Designing a minibinder against a chalcone isomerase-like protein

The target is a chalcone isomerase-like protein from Salipiger aestuarii, possibly a single domain of it. The site is largely nonpolar, combining a helical surface with a neighbouring loop. All structures and outcomes here come from a model that predicts structure, and real binding may differ.

Target sequence: MSRVAARRLSFWAGAVCAVWGGTLAADCPAPTLSSDTSVVLFLDITGEGAPRTPPLVAVHANGAVTVRTDLEQRQDRLSAQAFSDLLTFVTDQGFARLDAGALGAALGGLPVADAQVSYIGLDLPGCANLVAVEGSVMKMFTHPENAALAAFRRVEVRLLDTLAAVQTGAPLP

Starting binder, 66 residues: SKENDVRQLVNLNAYVVRMIRAEGEDPDEAEREAREFSREMVDFLVKVYGLTAARARRLLRAAVAA

Structure prediction before any mutation:
């Protein structure tokens, strides 16, 4: 039932756009470093009902990477190439176009009471999104075929790798 | 980390198995459903996290028993 409705919706939108030049593909131009210190990408994993300030890991427009920790970890800095690679990876997953509401409705709740929520925020000009997934690891098991969840998880894992690199002094991925 | 992810999945399995057993109207059907859920979790832990089936079963049993 809903599959037919979803395909018809895509058909109408896609048919019009495809005829005149394939503008459907380029939603987020590749970002470049700037002198701006604002956060362009973050991950937080918390039970507090909203992302914390500061979040677990944040990437700034100038390439700085800051982490939330009690450890003596210094912030680190992405090269121009690493910054471009990271942000391009995120946008290539289609993250900017994930429908947070539809994803939440499709995943539903968990039977466990204490699952933390993963928050991922992207904030580039013309390319912004904030998506929250309760118990993202558990939901990969319960909803293994959900493509939007898989995309969210790929971004989450990439940002956890960035966090780990900062915490250990390893080269940033 | 893999270890944190595995722990979350093990805990999910324990909660679901206990729920199936506690809320099932037919004990034989409840036990069948619990075993089926656990088998699926073992397969997931093997495929996605690289555990052996023996280790995955051991972890799941221990968490349910606790």
């Amino acid at each position: 039932m809903s599959r037919v409705a979803a395909r018809r919706l895509s058909f109408w939108a896609g048919a019009v756009c495809a005829v005149w030049g394939g503008t459907l593909a380029a939603d987020c131009p590749a970002p470049t470093l700037s002198s701006d210190t604002s956060v362009v990408l973050f991950l937080d994993i918390t039970g507090e009902g909203a992302p914390r300030t500061p979040p677990l890991v944040a990437v700034h427009a100038n390439g700085a990477v800051t982490v939330r920790t009690d450890l003596e970890q210094r912030q680190d800095r992405l090269s121009a190439q690493a910054f471009s690679d990271l942000l391009t990876f995120v946008t290539d997953q289609g993250f900017a176009r994930l429908d947070a509401g539809a994803l939440g409705a499709a995943l539903g709740g968990l039977p466990v009471a204490d699952a933390q929520v993963s928050y991922i925020g992207l904030d580039l000009p013309g390319c912004a999104n904030l998506v929250a997934v309760e118990g993202s690891v558990m939901k990969m098991f319960t909803h293994p075929e959900n493509a939007a969840l898989a995309a969210f998880r790929r971004v989450e894992v990439r940002l956890l790798d960035t966090l780990a690199a900062v915490q250990t002094g390893a080269p940033l991925p | 980390s893999k270890e944190n992810d595995v722990r979350q999945l093990v805990n999910l399995n324990a909660y679901v198995v206990r729920m199936i057993r506690a809320e099932g109207e037919d004990p034989d059907e409840a036990e069948r459903e619990a075993r089926e859920f656990s088998r699926e979790m073992v397969d997931f832990l093997v495929k996605v996290y690289g555990l052996t089936a023996a280790r995955a079963r051991r972890l799941l049993r221990a968490a349910v028993a606790a």

The binder's first helix places D5, Q8, L9, L12 and Y15 against the target's helical V137, M138 and R153 and its loop residues P111 and V112. The second helix gathers F37, E40, M41 and F44 around target F141. Each round mutates the current lead, initially this starting binder, and is compared with it.

What does Q8F, in the first helix, do in round 1?

Prediction: The variant ranks far worse. Q8 lies against target V137 and M138, whereas the phenylalanine variant cannot be placed reliably. A rigid ring may fit poorly where a slim, neutral amide sits.

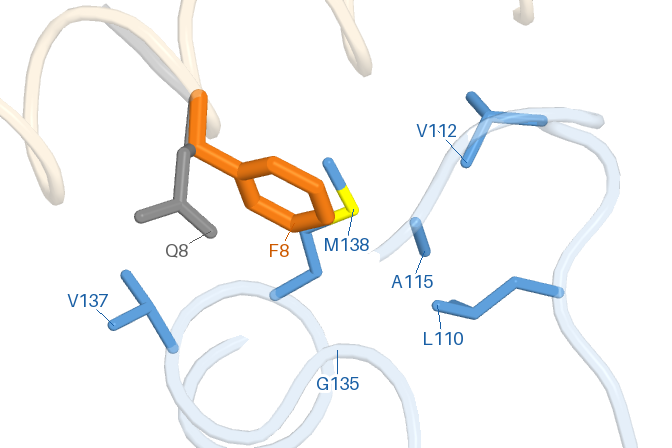
Q8F overlaid on the earlier pose near target V137 and M138, with the old side chain gray, the new one orange and target residues blue. Dashes in these pictures mark polar contacts in a single prediction; the text counts only contacts that most of the models share.

How does D5S fare in round 2?

Prediction: Predicted affinity is much lower. D5 touches target V137 and forms a salt bridge with R153. Serine is shorter and uncharged, and losing that charge pair may be why no dependable pose emerges.

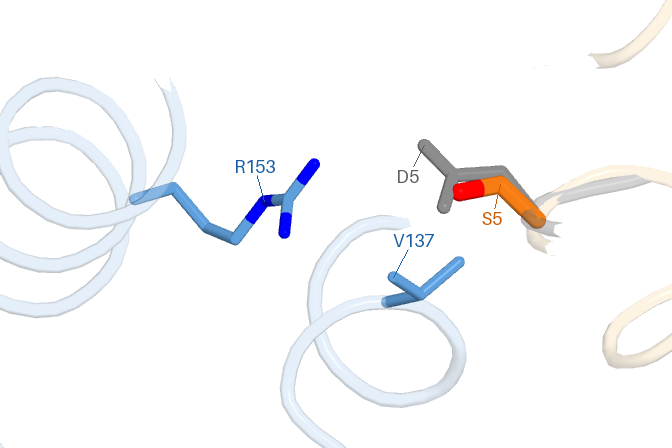
D5S overlaid on the earlier pose, with target V137 and R153.

What follows from L12R in round 3?

Prediction: It scores far below the current lead. L12 nestles against target P111 and M138. Arginine brings a charge to this greasy spot, a plausible reason why the modelled complex becomes uncertain.

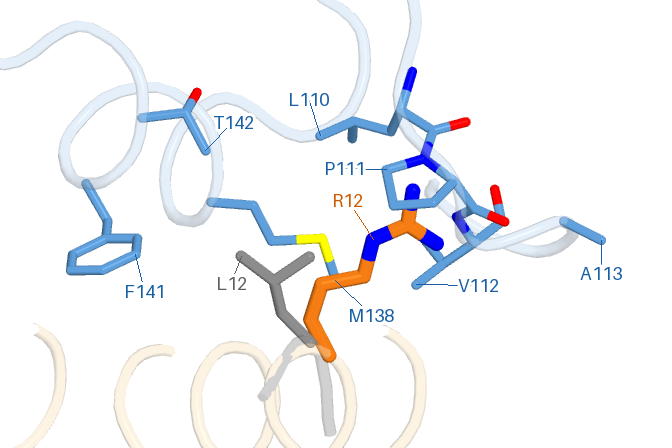
L12R overlaid on the earlier pose near target P111, M138 and F141.

Round 4 makes F44Y in the second helix. What happens?

Prediction: Predicted binding is sharply reduced. F44 rests on target M140 and F141. Tyrosine adds only a hydroxyl, yet the pose becomes unreliable, which the contacts do not explain.

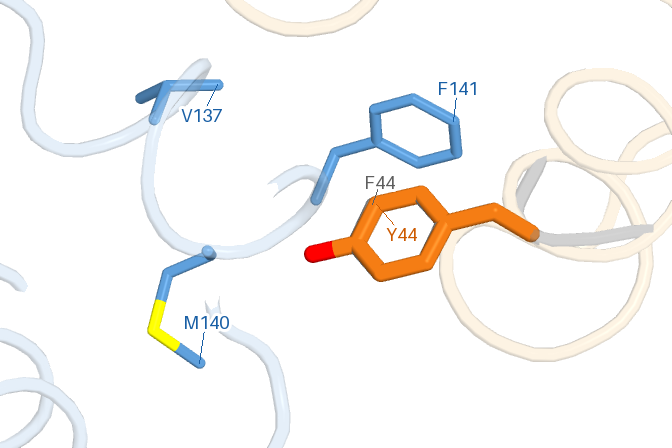
F44Y overlaid on the earlier pose, with target V137, M140 and F141.

What about Y15V in round 5?

Prediction: This binder is predicted to bind much more weakly. Y15 leans on V112 in the target's loop. Valine may be too short to stand in for it, and no clear placement is found.

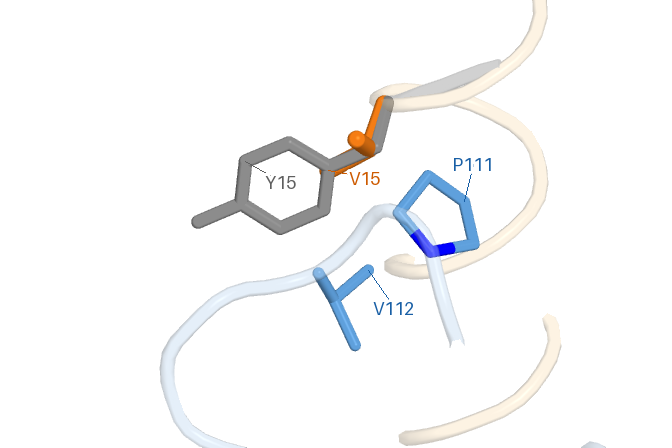
Y15V overlaid on the earlier pose, with target P111 and V112.

How does M41I perform in round 6?

Prediction: It ranks far worse. M41 helps surround target F141, but the isoleucine variant has no trustworthy pose. Both residues are nonpolar, so the flexible, unbranched shape of methionine may be what matters.

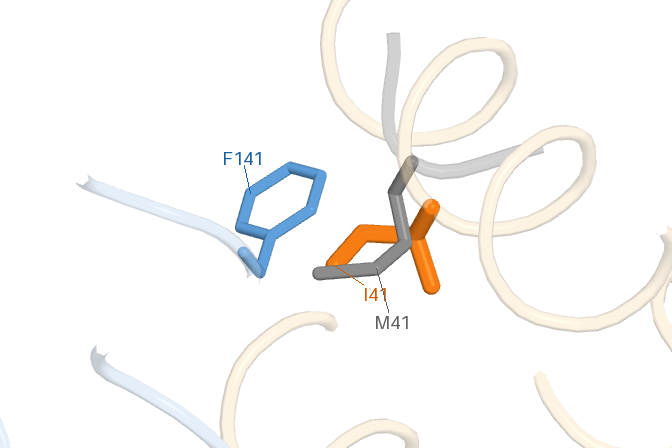
M41I beside target F141.

What is the effect of L12K in round 7?

Prediction: Predicted affinity is far lower. Leucine's fit against target P111 and M138 gives way to an uncertain complex. As with arginine, a positive charge seems ill suited here.

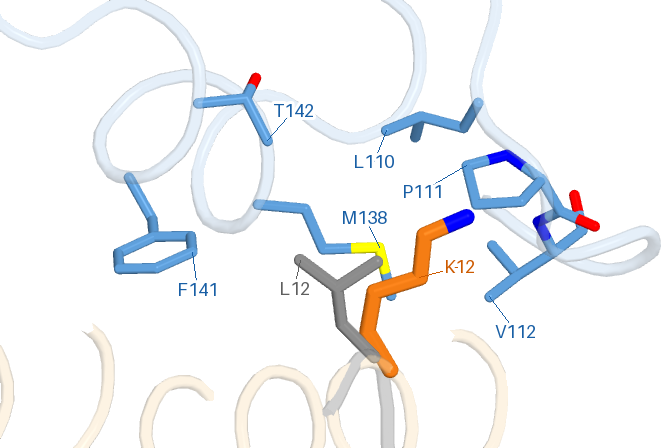
L12K overlaid on the earlier pose near target P111, M138 and F141.

Round 8 combines L12E with Y49F. How does the pair do?

Prediction: The pair scores far below the current lead, with no reliable pose. Glutamate puts a negative charge where leucine meets target P111 and M138, while Y49, which only grazes V137 and R153, loses its hydroxyl. Either could be responsible.

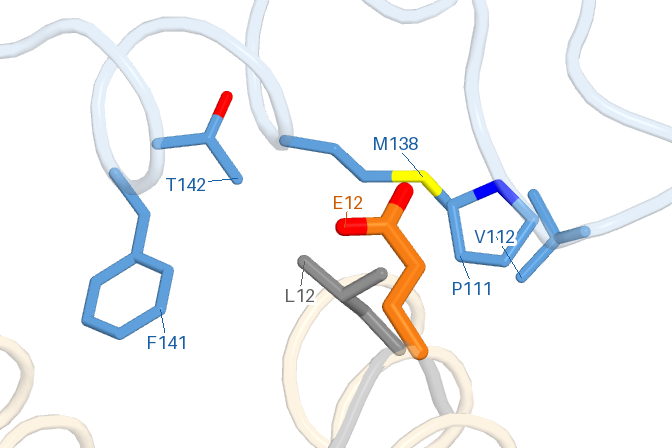
L12E overlaid on the earlier pose near target P111, M138 and F141.

What comes of L12W in round 9?

Prediction: The variant is predicted to bind more tightly and becomes the current lead. Tryptophan keeps leucine's contacts with target P111 and M138 and also reaches V112, F141 and T142. Its broad, uncharged ring appears to fill the space between the target's loop and helix.

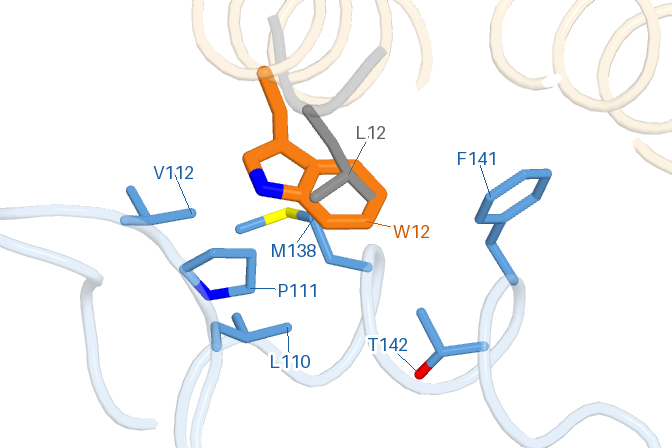
L12W among target P111, V112, M138, F141 and T142.

How do Q8R and E40S fare together in round 10?

Prediction: Predicted binding is greatly reduced. In the current lead, Q8 touches target V137 and E40 touches F141, but the variant's placement is unclear. The added charge at 8 or the shorter side chain at 40 could be the cause.

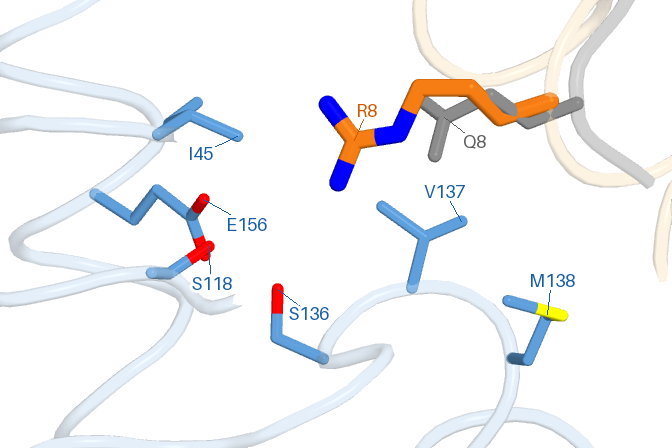
Q8R near target S136, V137 and M138.

Round 11 pairs Y15G with F44Y. What is the result?

Prediction: The combination ranks far worse and lacks a dependable pose. Glycine removes the side chain that meets target V112 and may loosen the first helix. F44Y alters the ring against M140 and F141 at the same time, so their effects cannot be separated.

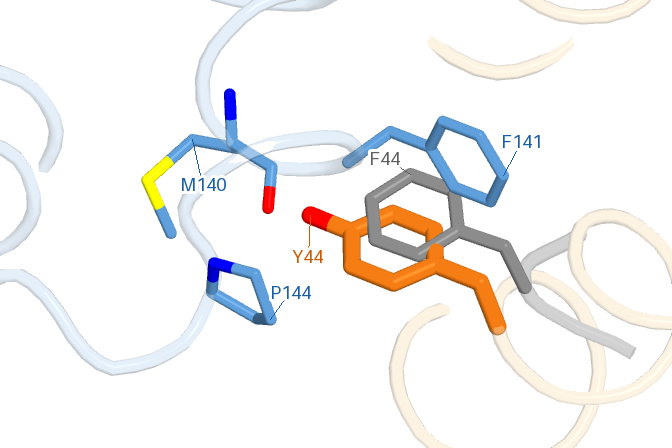
F44Y with target M140, F141 and P144.

What does V16T do in round 12?

Prediction: Predicted affinity is lower. V16 just brushes target P111, whereas threonine makes no lasting contact and the binder shifts position. The two are similar in shape, suggesting that nonpolar character helps even at this edge.

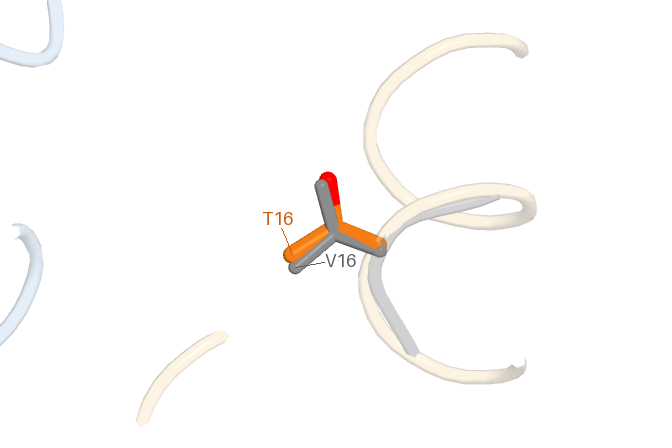
V16T with the old binder overlaid on the new pose and no target residue near enough to draw.

How does Y15L turn out in round 13?

Prediction: It scores far below the current lead. The tyrosine contact with target V112 gives way to an uncertain pose. Leucine is larger than valine but also does poorly, so being nonpolar is apparently not enough here.

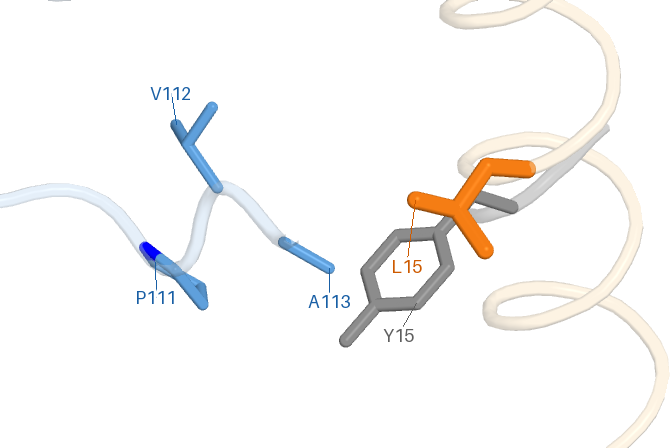
Y15L with target P111, V112 and A113.

And Q8K in round 14?

Prediction: The variant is predicted to bind far more weakly. Lysine replaces the neutral amide against target V137, and the binder cannot be positioned with confidence. With a ring and positive charges all faring badly, this spot seems particular about shape and charge.

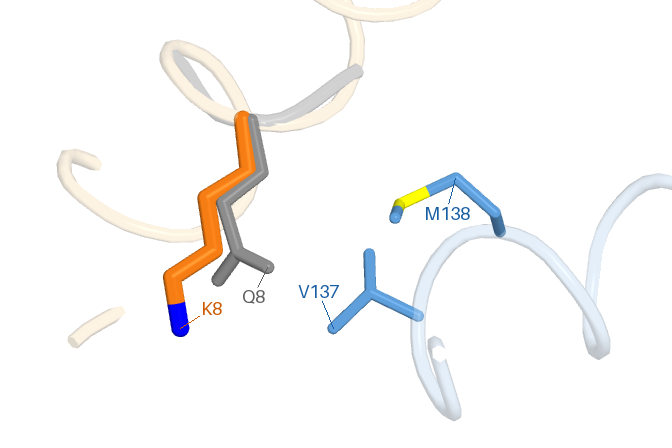
Q8K overlaid on the earlier pose, with target V137 and M138.

What happens when round 15 joins E40K with F44Y?

Prediction: Predicted binding is improved, and both mutations enter the current lead. K40 touches target F141 as glutamate did, and Y44 keeps phenylalanine's contacts with M140 and F141, so the contacts do not explain the gain. Lysine may suit the aromatic ring better, but it is never tried alone. The earlier results with F44Y suggest that its effect depends on the surrounding sequence.

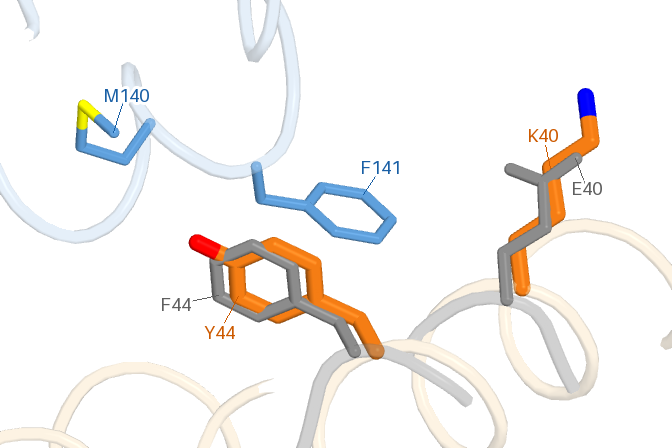
F44Y and E40K with target M140 and F141.

How does Y49R, in the second helix, fare in round 16?

Prediction: It ranks far worse. Y49 only skims target V137 and R153, yet with arginine no convincing pose is found. Repulsion from R153 is one possible reason, and lost packing within the binder is another.

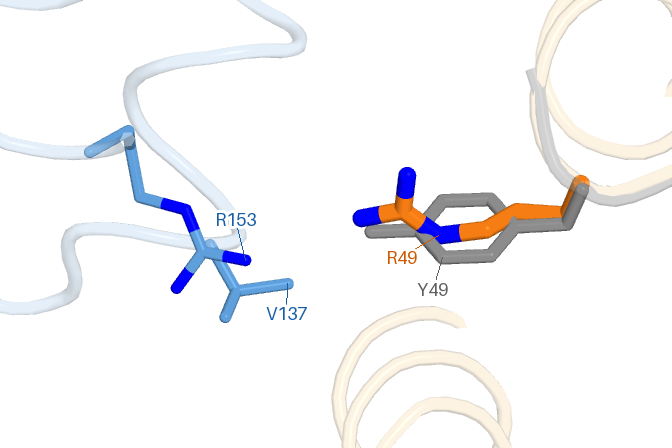
Y49R overlaid on the earlier pose, with target V137 and R153.

What does Y15R bring in round 17?

Prediction: It scores above the current lead and takes its place. Tyrosine by now touches target P111 and V112, while arginine touches only V112. Elsewhere, binder W12 gains a hydrogen bond to the backbone of V112, and binder M19 settles against that residue. Arginine may let its neighbours seat better on the loop. Like tyrosine, and unlike valine, leucine or glycine, it offers long reach and a polar tip.

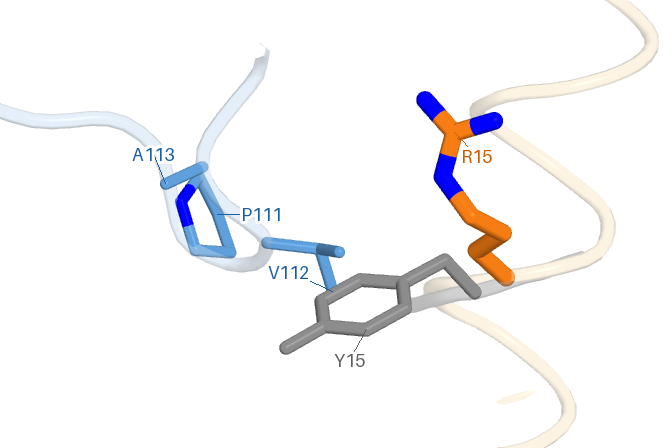
Y15R with target P111, V112 and A113.

Round 18 combines L9I with Y44F. What follows?

Prediction: Predicted affinity is much lower. L9 meets target V137 and M138, but isoleucine keeps only V137. F44 retains tyrosine's contacts with M140 and F141. The lost M138 contact is a plausible cause, though the missing hydroxyl may also count.

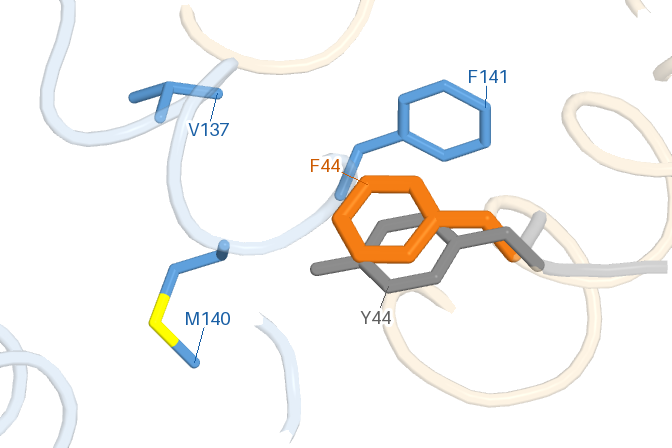
Y44F with target V137, M140 and F141.

What is the effect of L9Q in round 19?

Prediction: Predicted binding is strongly reduced, and the pose becomes unreliable. Glutamine puts a polar amide where leucine covers target V137 and M138, a patch that seems to favor leucine's shape and greasiness.

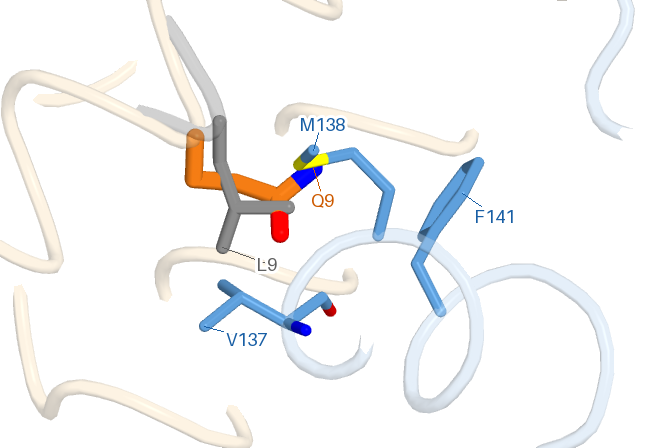
L9Q overlaid on the earlier pose, with target V137, M138 and F141.

The best design overall comes from round 17 and carries L12W, Y15R, E40K and F44Y. It ranks far better than the starting binder, and its interface is modelled with confidence.

Final sequence: SKENDVRQLVNWNARVVRMIRAEGEDPDEAEREAREFSRKMVDYLVKVYGLTAARARRLLRAAVAA

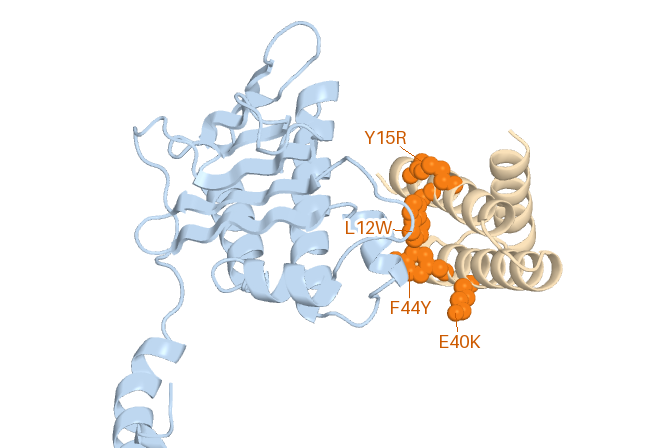
The whole final complex, with the target pale blue, the binder pale orange and side chains that differ from the start as orange spheres.

What, then, does this target want from a binder?

On the first helix, the predictions favor tryptophan at 12, spanning target P111, M138 and F141 and hydrogen bonding to the backbone of V112. They also favor aspartate at 5 to pair with R153, neutral glutamine at 8 against V137, and leucine at 9 over V137 and M138. Along the target's loop, arginine does best at binder position 15, with nonpolar V16 and M19 beside it.

On the second helix, they favor enclosing target F141 with F37, flexible M41, and K40 and Y44 taken as a pair, with Y44 also covering M140.

They weigh against a charge at 12, phenylalanine or a positive charge at 8, serine at 5, polar replacements at 9 or 16, shorter nonpolar side chains at 15, isoleucine at 41 and arginine at 49.